# Shaping a minibinder against thioredoxin

The target is bacterial thioredoxin.

Target sequence: MAQYTIPITDATFEAEVLQSELPVLVDFWAPWCGPCRMIGPVLEEYARDNAHRIKIVKLNVDEEQQWAGRFGVMSIPTMILFHKGKPVGQLVGFRPKHEMYRILDSALDKLETA

Starting binder sequence: ETELEKLERRARLMGAAMFEAMTRNFVDAVRRGASPEDIAEYAEQFKLFREDMEQLAREIREVLQ

Modelled complex:
Amino acid sequence: MAQYTIPITDATFEAEVLQSELPVLVDFWAPWCGPCRMIGPVLEEYARDNAHRIKIVKLNVDEEQQWAGRFGVMSIPTMILFHKGKPVGQLVGFRPKHEMYRILDSALDKLETA
Amino acid sequence: ETELEKLERRARLMGAAMFEAMTRNFVDAVRRGASPEDIAEYAEQFKLFREDMEQLAREIREVLQ
């Protein structure tokens, strides 16, 4: 079902996120996290609709702690936007679908006009 | 990693930082004129968070038995 978002691990983070040509949104989440599960379908839909602009990946912090620790993730859900190997934006906590779309569209628009 | 260590990590992630983010995002949304539908989604988030805490408590009890 999660066809458009890509599960990653600490071992694949560098290749999938830091070395990506597209901007990458990393969703730091866990299966036990109810608010994280509210965000999942929204991110899946956004990824489907925006596949040529952004890559969306999911890192399960129950299984993978290295990169979450390196980027100082203190709570979940946390989403960090990467571009050209560097974090360029962060969203901490849940927001409704239209807010998520607005925030992501704005962030991508800025990267594309820079 | 032991089961107890996993539960302790989960508890730390459910801590003050999570509550702060949930509260801040809700207040920000209200200040921006959140619709009743948006408010309902935040309420659902808080409900799910409560359920997560209850599940954590059950799992801790099971490990300590």

Every structure and outcome here is a computed prediction, untested by experiment.

## Around target Phe94 and Met38

Q: Binder Asn25 hydrogen-bonds to target Arg95 and the backbone of Val92 and Phe94, while binder Glu41 rests on target Phe94 and Pro96. Do N25E and E41Y strengthen or weaken the complex?

A: They are predicted to weaken it greatly, so the starting sequence remains the working design. The new Glu25 forms a salt bridge with target Arg95, and Tyr41 spreads onto target Met38 and Arg95. These gains probably cannot replace the asparagine's lost backbone bonds.

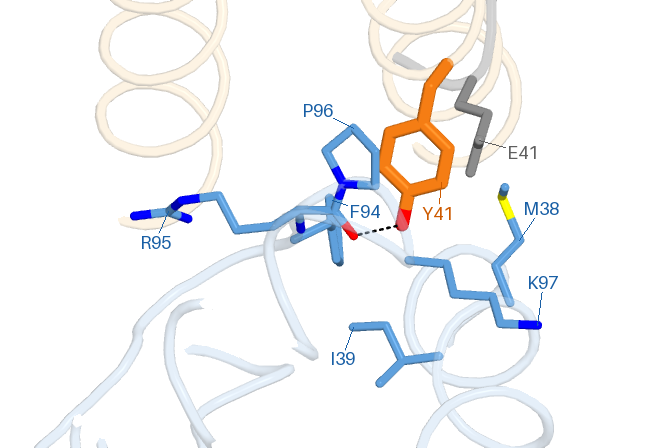
E41Y beside target Met38, Phe94, Arg95 and Pro96, with the old side chain gray, the new one orange and target residues blue. These views use one predicted model apiece and draw its polar contacts as dashes; the discussion ignores those that don't recur across predictions.

Q: Binder Glu44 and Leu48 both touch target Met38, and the leucine also meets target Gly34. Might the E44L, L48G variant bind more poorly?

A: Yes, poorer binding is expected. Leu44 still reaches target Met38, but the glycine holds no lasting contact. Losing the leucine likely uncovers a nonpolar patch, and glycine may also loosen the helix.

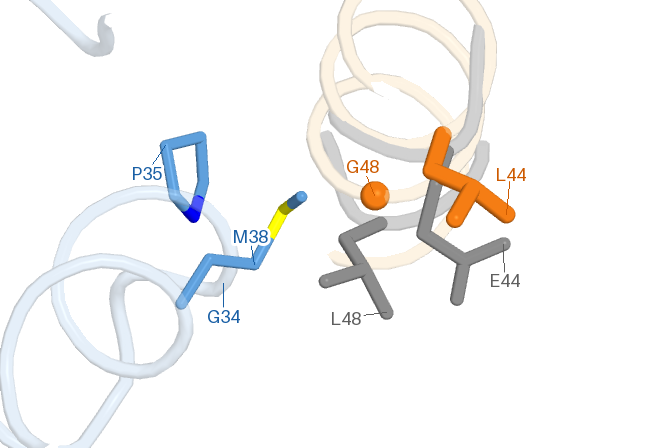
L48G and E44L near target Gly34, Pro35 and Met38.

Q: Binder Asp28 grazes target Arg95, Tyr42 lies against target Phe94 and Pro96, and Gln45 meets target Pro35 and Phe94. Is the D28E, Y42F, Q45E variant worse at binding than the working design?

A: No, it is predicted to be better and becomes the working design. Phe42 and Glu45 keep their predecessors' contacts, while the longer Glu28 forms a salt bridge with target Arg95. That may explain the gain, although binder Arg32 loses its bridge to target Glu99.

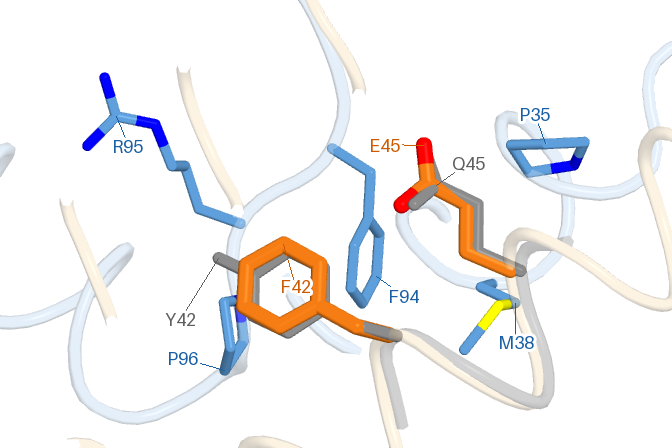
Y42F and Q45E against target Pro35, Phe94 and Pro96.

Q: Binder Arg9 contacts target Gln65 and the Asp62 backbone, Arg10 leans on target Trp32, and Leu48 covers target Gly34 and Met38. How would you describe the impact of R9V, R10Y and L48Q on binding?

A: Strongly negative, by prediction. Tyr10 stays on target Trp32 and Gln48 adds a hydrogen bond to target Arg37, but the valine falls out of contact. Losing the arginine's anchor may be costly, as may replacing leucine with a polar side chain.

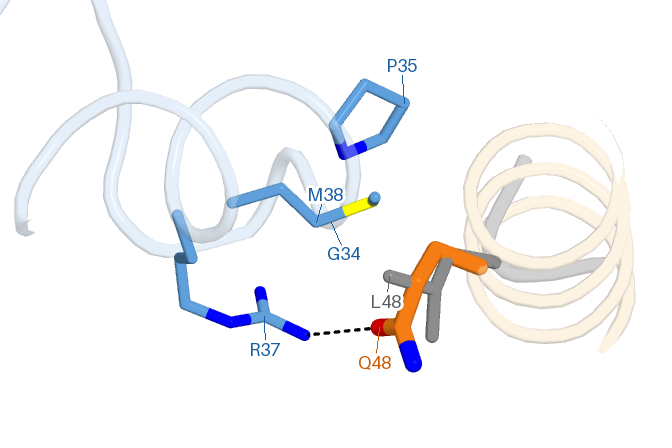
L48Q beside target Gly34, Pro35, Arg37 and Met38.

Q: Binder Met18 brushes target Pro35, Ser75 and Ile76, while binder Phe42 and Glu45 flank target Phe94. With M18A, F42Y and E45A, would you call the result a stronger or weaker binder?

A: Stronger, as modelled, and all three changes carry forward. The restored Tyr42 hydrogen-bonds to target Glu99, and binder Ala45 and Met22 touch target Phe94. Binder Leu13 gains a backbone hydrogen bond with target Ile76. Smaller side chains may let the helices settle closer, though no change is tested alone.

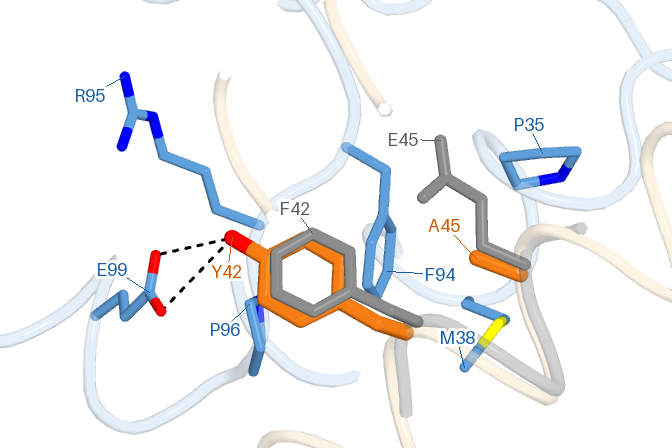
F42Y and E45A near target Pro35, Phe94, Pro96 and Glu99.

## Along target Ile76, Val92 and Glu99

Q: Binder Leu13 touches target Trp32, Ser75 and Ile76, Ala21 sits on target Val92, and Tyr42 bonds to target Glu99. Do L13A, A21I and Y42F strengthen or weaken the complex?

A: They weaken the predicted complex. Ala13 keeps the backbone bond but stops packing against target Ser75 and Ile76, Ile21 finds no new partner, and Phe42 lacks the hydroxyl that reached target Glu99. Either loss could matter.

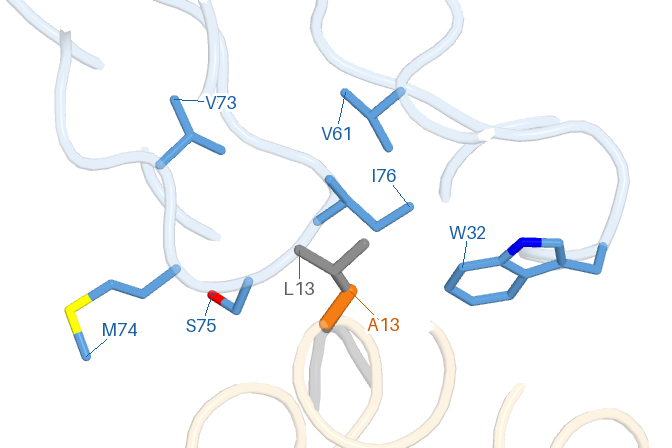
L13A among target Trp32, Met74, Ser75 and Ile76.

Q: Binder Arg10 meets target Trp32, Ala21 meets target Val92, and Glu28 pairs with target Arg95. Might the R10K, A21R, E28W variant bind more poorly?

A: Yes, poorer binding is expected. Lys10 and Arg21 keep the same partners, but binder Trp28 makes no steady contact. The missing salt bridge is the most visible candidate for the decline.

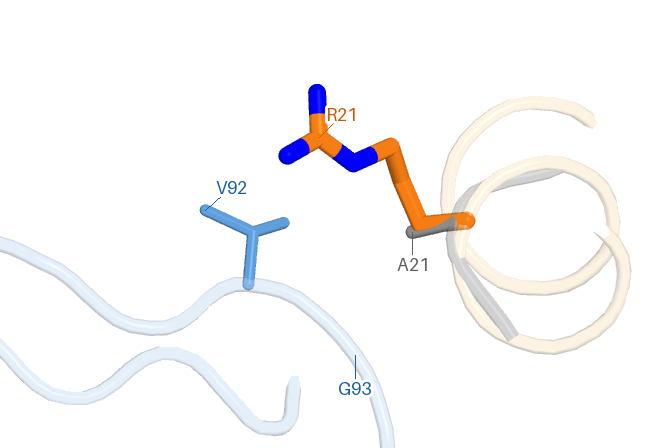
A21R beside target Val92 and Gly93.

Q: Binder Met22 touches target Phe94, Arg32 lies near the like-charged target Arg102, and Tyr42 spans target Phe94, Arg95, Pro96 and Glu99. Is the M22W, R32E, Y42D variant worse at binding than the working design?

A: Yes, it is computed to be worse. The new Trp22 and Glu32 do not engage, and the short Asp42 reaches only target Pro96. Uncovering target Phe94 and losing the tyrosine's hydrogen bond probably outweigh any relief from charge repulsion.

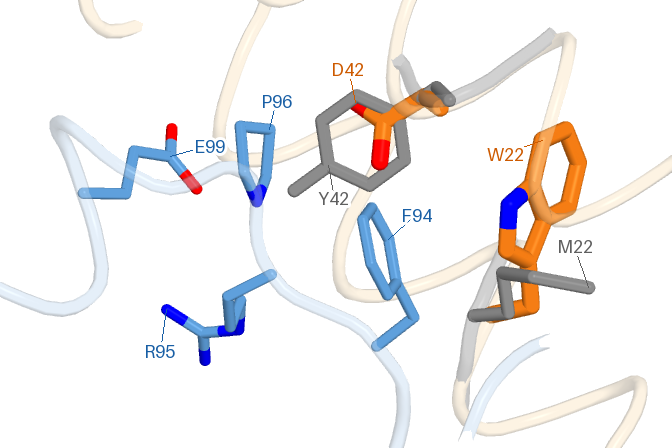
Y42D and M22W near target Phe94, Arg95, Pro96 and Glu99.

Q: Binder Met14 rests on target Trp32, Ala45 rests on target Phe94, and binder Ala16 has no steady partner. How would you describe the impact of M14L, A16E and A45E on binding?

A: Negligible, by prediction, so the working design stands. Leu14 keeps target Trp32, Glu16 remains unengaged, and Glu45 adds target Pro35. Small gains elsewhere may offset the loss of binder Leu13's backbone bond and binder Met22's packing.

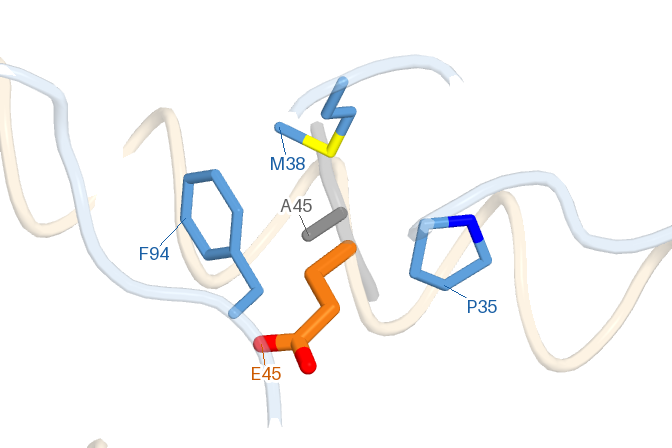
A45E beside target Pro35, Met38 and Phe94.

Q: Binder Arg10 touches target Trp32, Arg32 neighbours target Arg102, and Tyr42 reaches from target Phe94 to Glu99. With R10Y, R32A and Y42M, would you call the result a stronger or weaker binder?

A: Weaker, as modelled. Tyr10 gains a hydrogen bond to target Asp62, but Ala32 is out of contact and Met42 retains only target Pro96. Methionine has neither ring nor hydroxyl, and this site seems to make use of both.

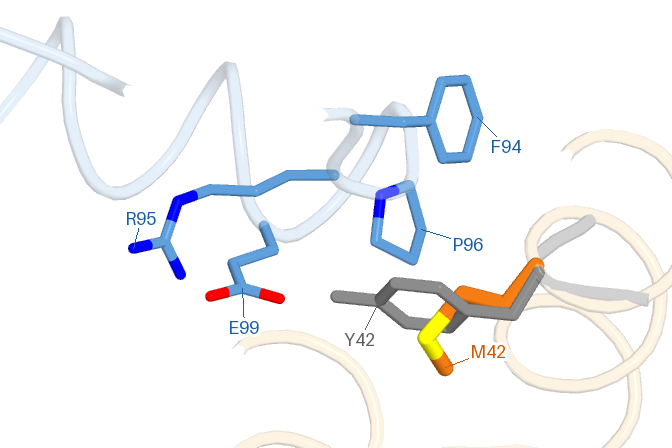
Y42M against target Phe94, Arg95, Pro96 and Glu99.

Q: Binder Asn25 now bonds to the target backbone at Val92, Gly93 and Phe94. Binder Arg32 sits near target Arg102, and Glu41 bonds to the backbone of target Lys97. Do N25Q, R32W and E41M strengthen or weaken the complex?

A: They are predicted to weaken it. Gln25 holds only target Arg95, Trp32 finds no partner, and Met41 keeps its packing without the hydrogen bond. Glutamine's extra carbon plausibly puts its amide out of register with the target backbone.

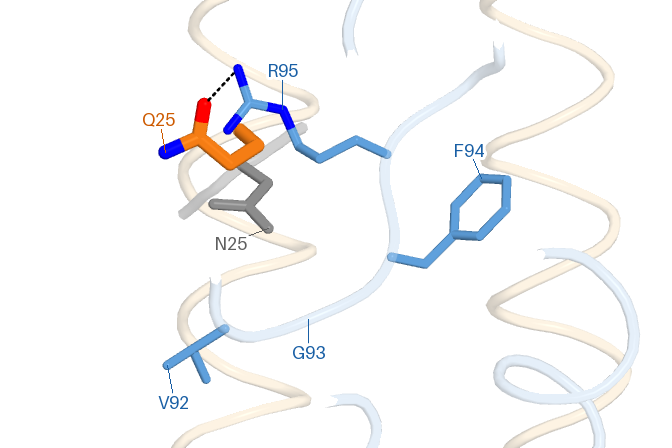
N25Q along target Val92, Gly93, Phe94 and Arg95.

## Across the face from target Trp32 to Pro96

Q: Binder Arg12 skims target Met74, Asp38 touches target Pro96 near the like-charged Glu99, and binder Ala45 meets target Phe94. Might the R12A, D38V, A45E variant bind more poorly?

A: No, similar binding is expected, and the working design stays. Ala12 remains marginal, Val38 keeps target Pro96 without the repulsion, and Glu45 adds target Pro35. Binder Leu13 and Glu41 lose bonds to the target backbone, so the effects may cancel.

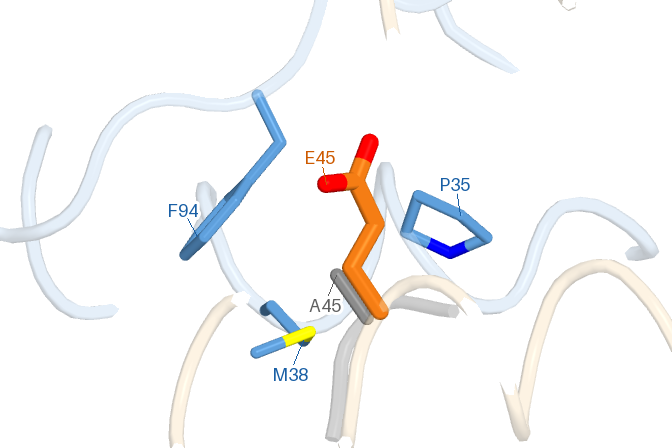
A45E near target Pro35, Met38 and Phe94.

Q: Binder Met14 lies on target Trp32, while Glu41 covers target Phe94 and Pro96 and bonds to the Lys97 backbone. Is the M14G, E41I variant worse at binding than the working design?

A: No, it is predicted to be better, and both changes are kept. Ile41 retains the packing without the hydrogen bond. Gly14 hardly reaches target Trp32, and binder Leu13 trades target Trp32 and Ser75 for Met74. This repacking may help, or isoleucine may suit its nonpolar neighbours; the contacts do not settle which.

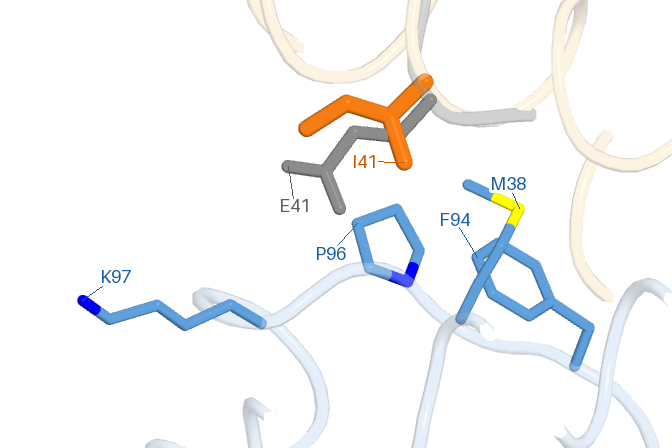
E41I beside target Met38, Phe94, Pro96 and Lys97.

Q: Binder Arg10 touches target Trp32, Ala18 brushes target Ser75 and Ile76, and Glu44 meets target Met38. How would you describe the impact of R10L, A18L and E44Q on binding?

A: Negative, by prediction. Leu10 adds target Asp62, Leu18 presses against target Pro35 and Ile76, and Gln44 keeps its partner. However, binder Arg9 exchanges its salt bridge and hydrogen bond with target Asp62 for a bond to the Val61 backbone. Added bulk may shift the helix unfavorably.

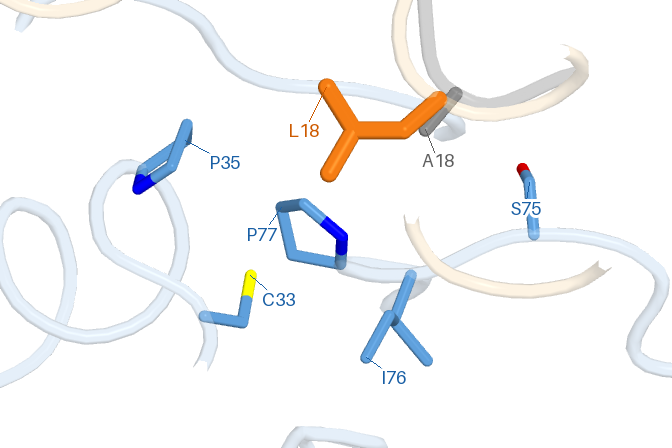
A18L among target Pro35, Ser75 and Ile76.

Q: Binder Leu13 lies against target Val61 and Met74, and Ile41 against target Phe94 and Pro96. With L13Y and I41E, would you call the result a stronger or weaker binder?

A: Neither; predicted binding is comparable, and the changes are not kept. Tyr13 spreads onto target Trp32, Val73, Ser75 and Ile76, and Glu41 regains the target Lys97 backbone. Binder Asn25 loses its bond to target Gly93, perhaps offsetting these gains.

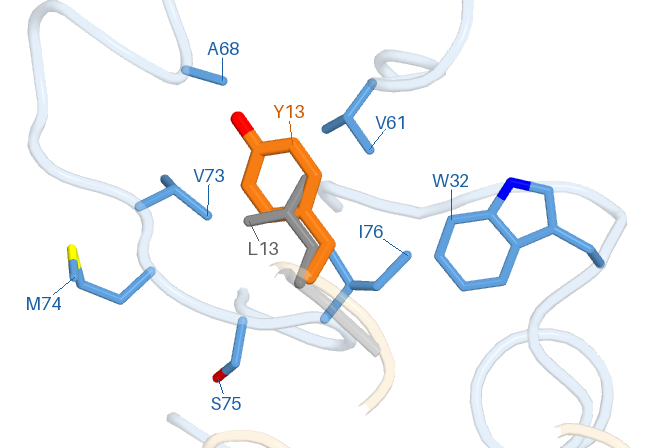
L13Y among target Trp32, Val61, Val73, Met74 and Ile76.

Q: Binder Arg9 pairs with target Asp62 and touches Gln65, while binder Asn25 holds the target backbone from Val92 to Phe94. Do R9Y and N25Q strengthen or weaken the complex?

A: They weaken the modelled complex. Tyr9 keeps target Gln65 and bonds to the Val61 backbone but gives up Asp62. Binder Gln25 again holds only target Arg95. Both polar anchors are disturbed, and either could account for the decline.

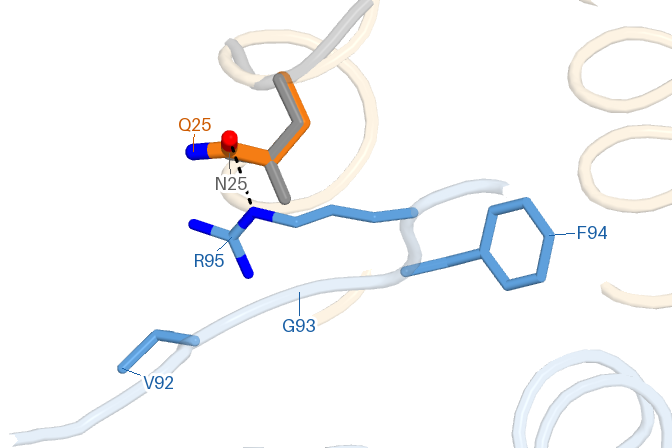
N25Q beside target Val92, Gly93, Phe94 and Arg95.

## The whole interface

The best design carries M14G, M18A, D28E, E41I and Q45A relative to the start, and is predicted to bind far better, with a confidently modelled interface.

Final binder sequence: ETELEKLERRARLGGAAAFEAMTRNFVEAVRRGASPEDIAIYAEAFKLFREDMEQLAREIREVLQ

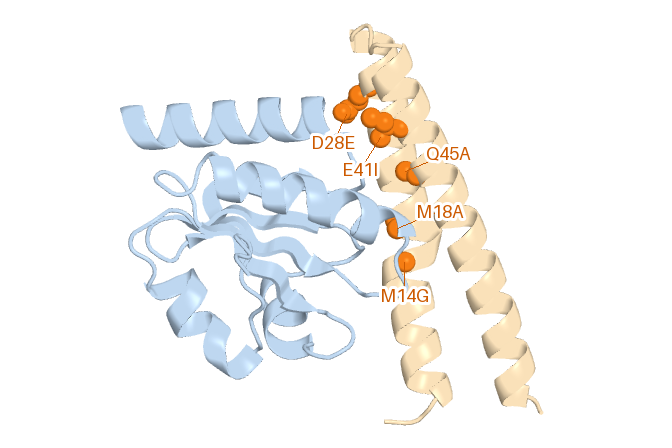
The final complex, with the target pale blue, the binder pale orange and side chains that differ from the start as orange spheres.

What does thioredoxin want from a binder? Because the changes come in groups, each preference is an inference. On the first helix, the predictions favor Asn25 for bonding to the target backbone from Val92 to Phe94, Arg9 opposite target Asp62, and Glu28 opposite target Arg95. They also favor a sizeable side chain, leucine or tyrosine, at binder position 13, with small residues at 14, 18 and 21.

On the second helix, they favor Tyr42, with its ring on target Phe94 and Pro96 and its hydroxyl on Glu99, and Leu48 over target Gly34 and Met38. Binder Ile41 and Ala45 suit this largely nonpolar surface, though glutamate at either position appears in comparable variants.

The predictions argue against lengthening binder Asn25, stripping the ring from Tyr42, giving up the salt bridges of Arg9 and Glu28, or replacing Leu48 with glycine or glutamine. New contacts elsewhere do not appear to repay those losses.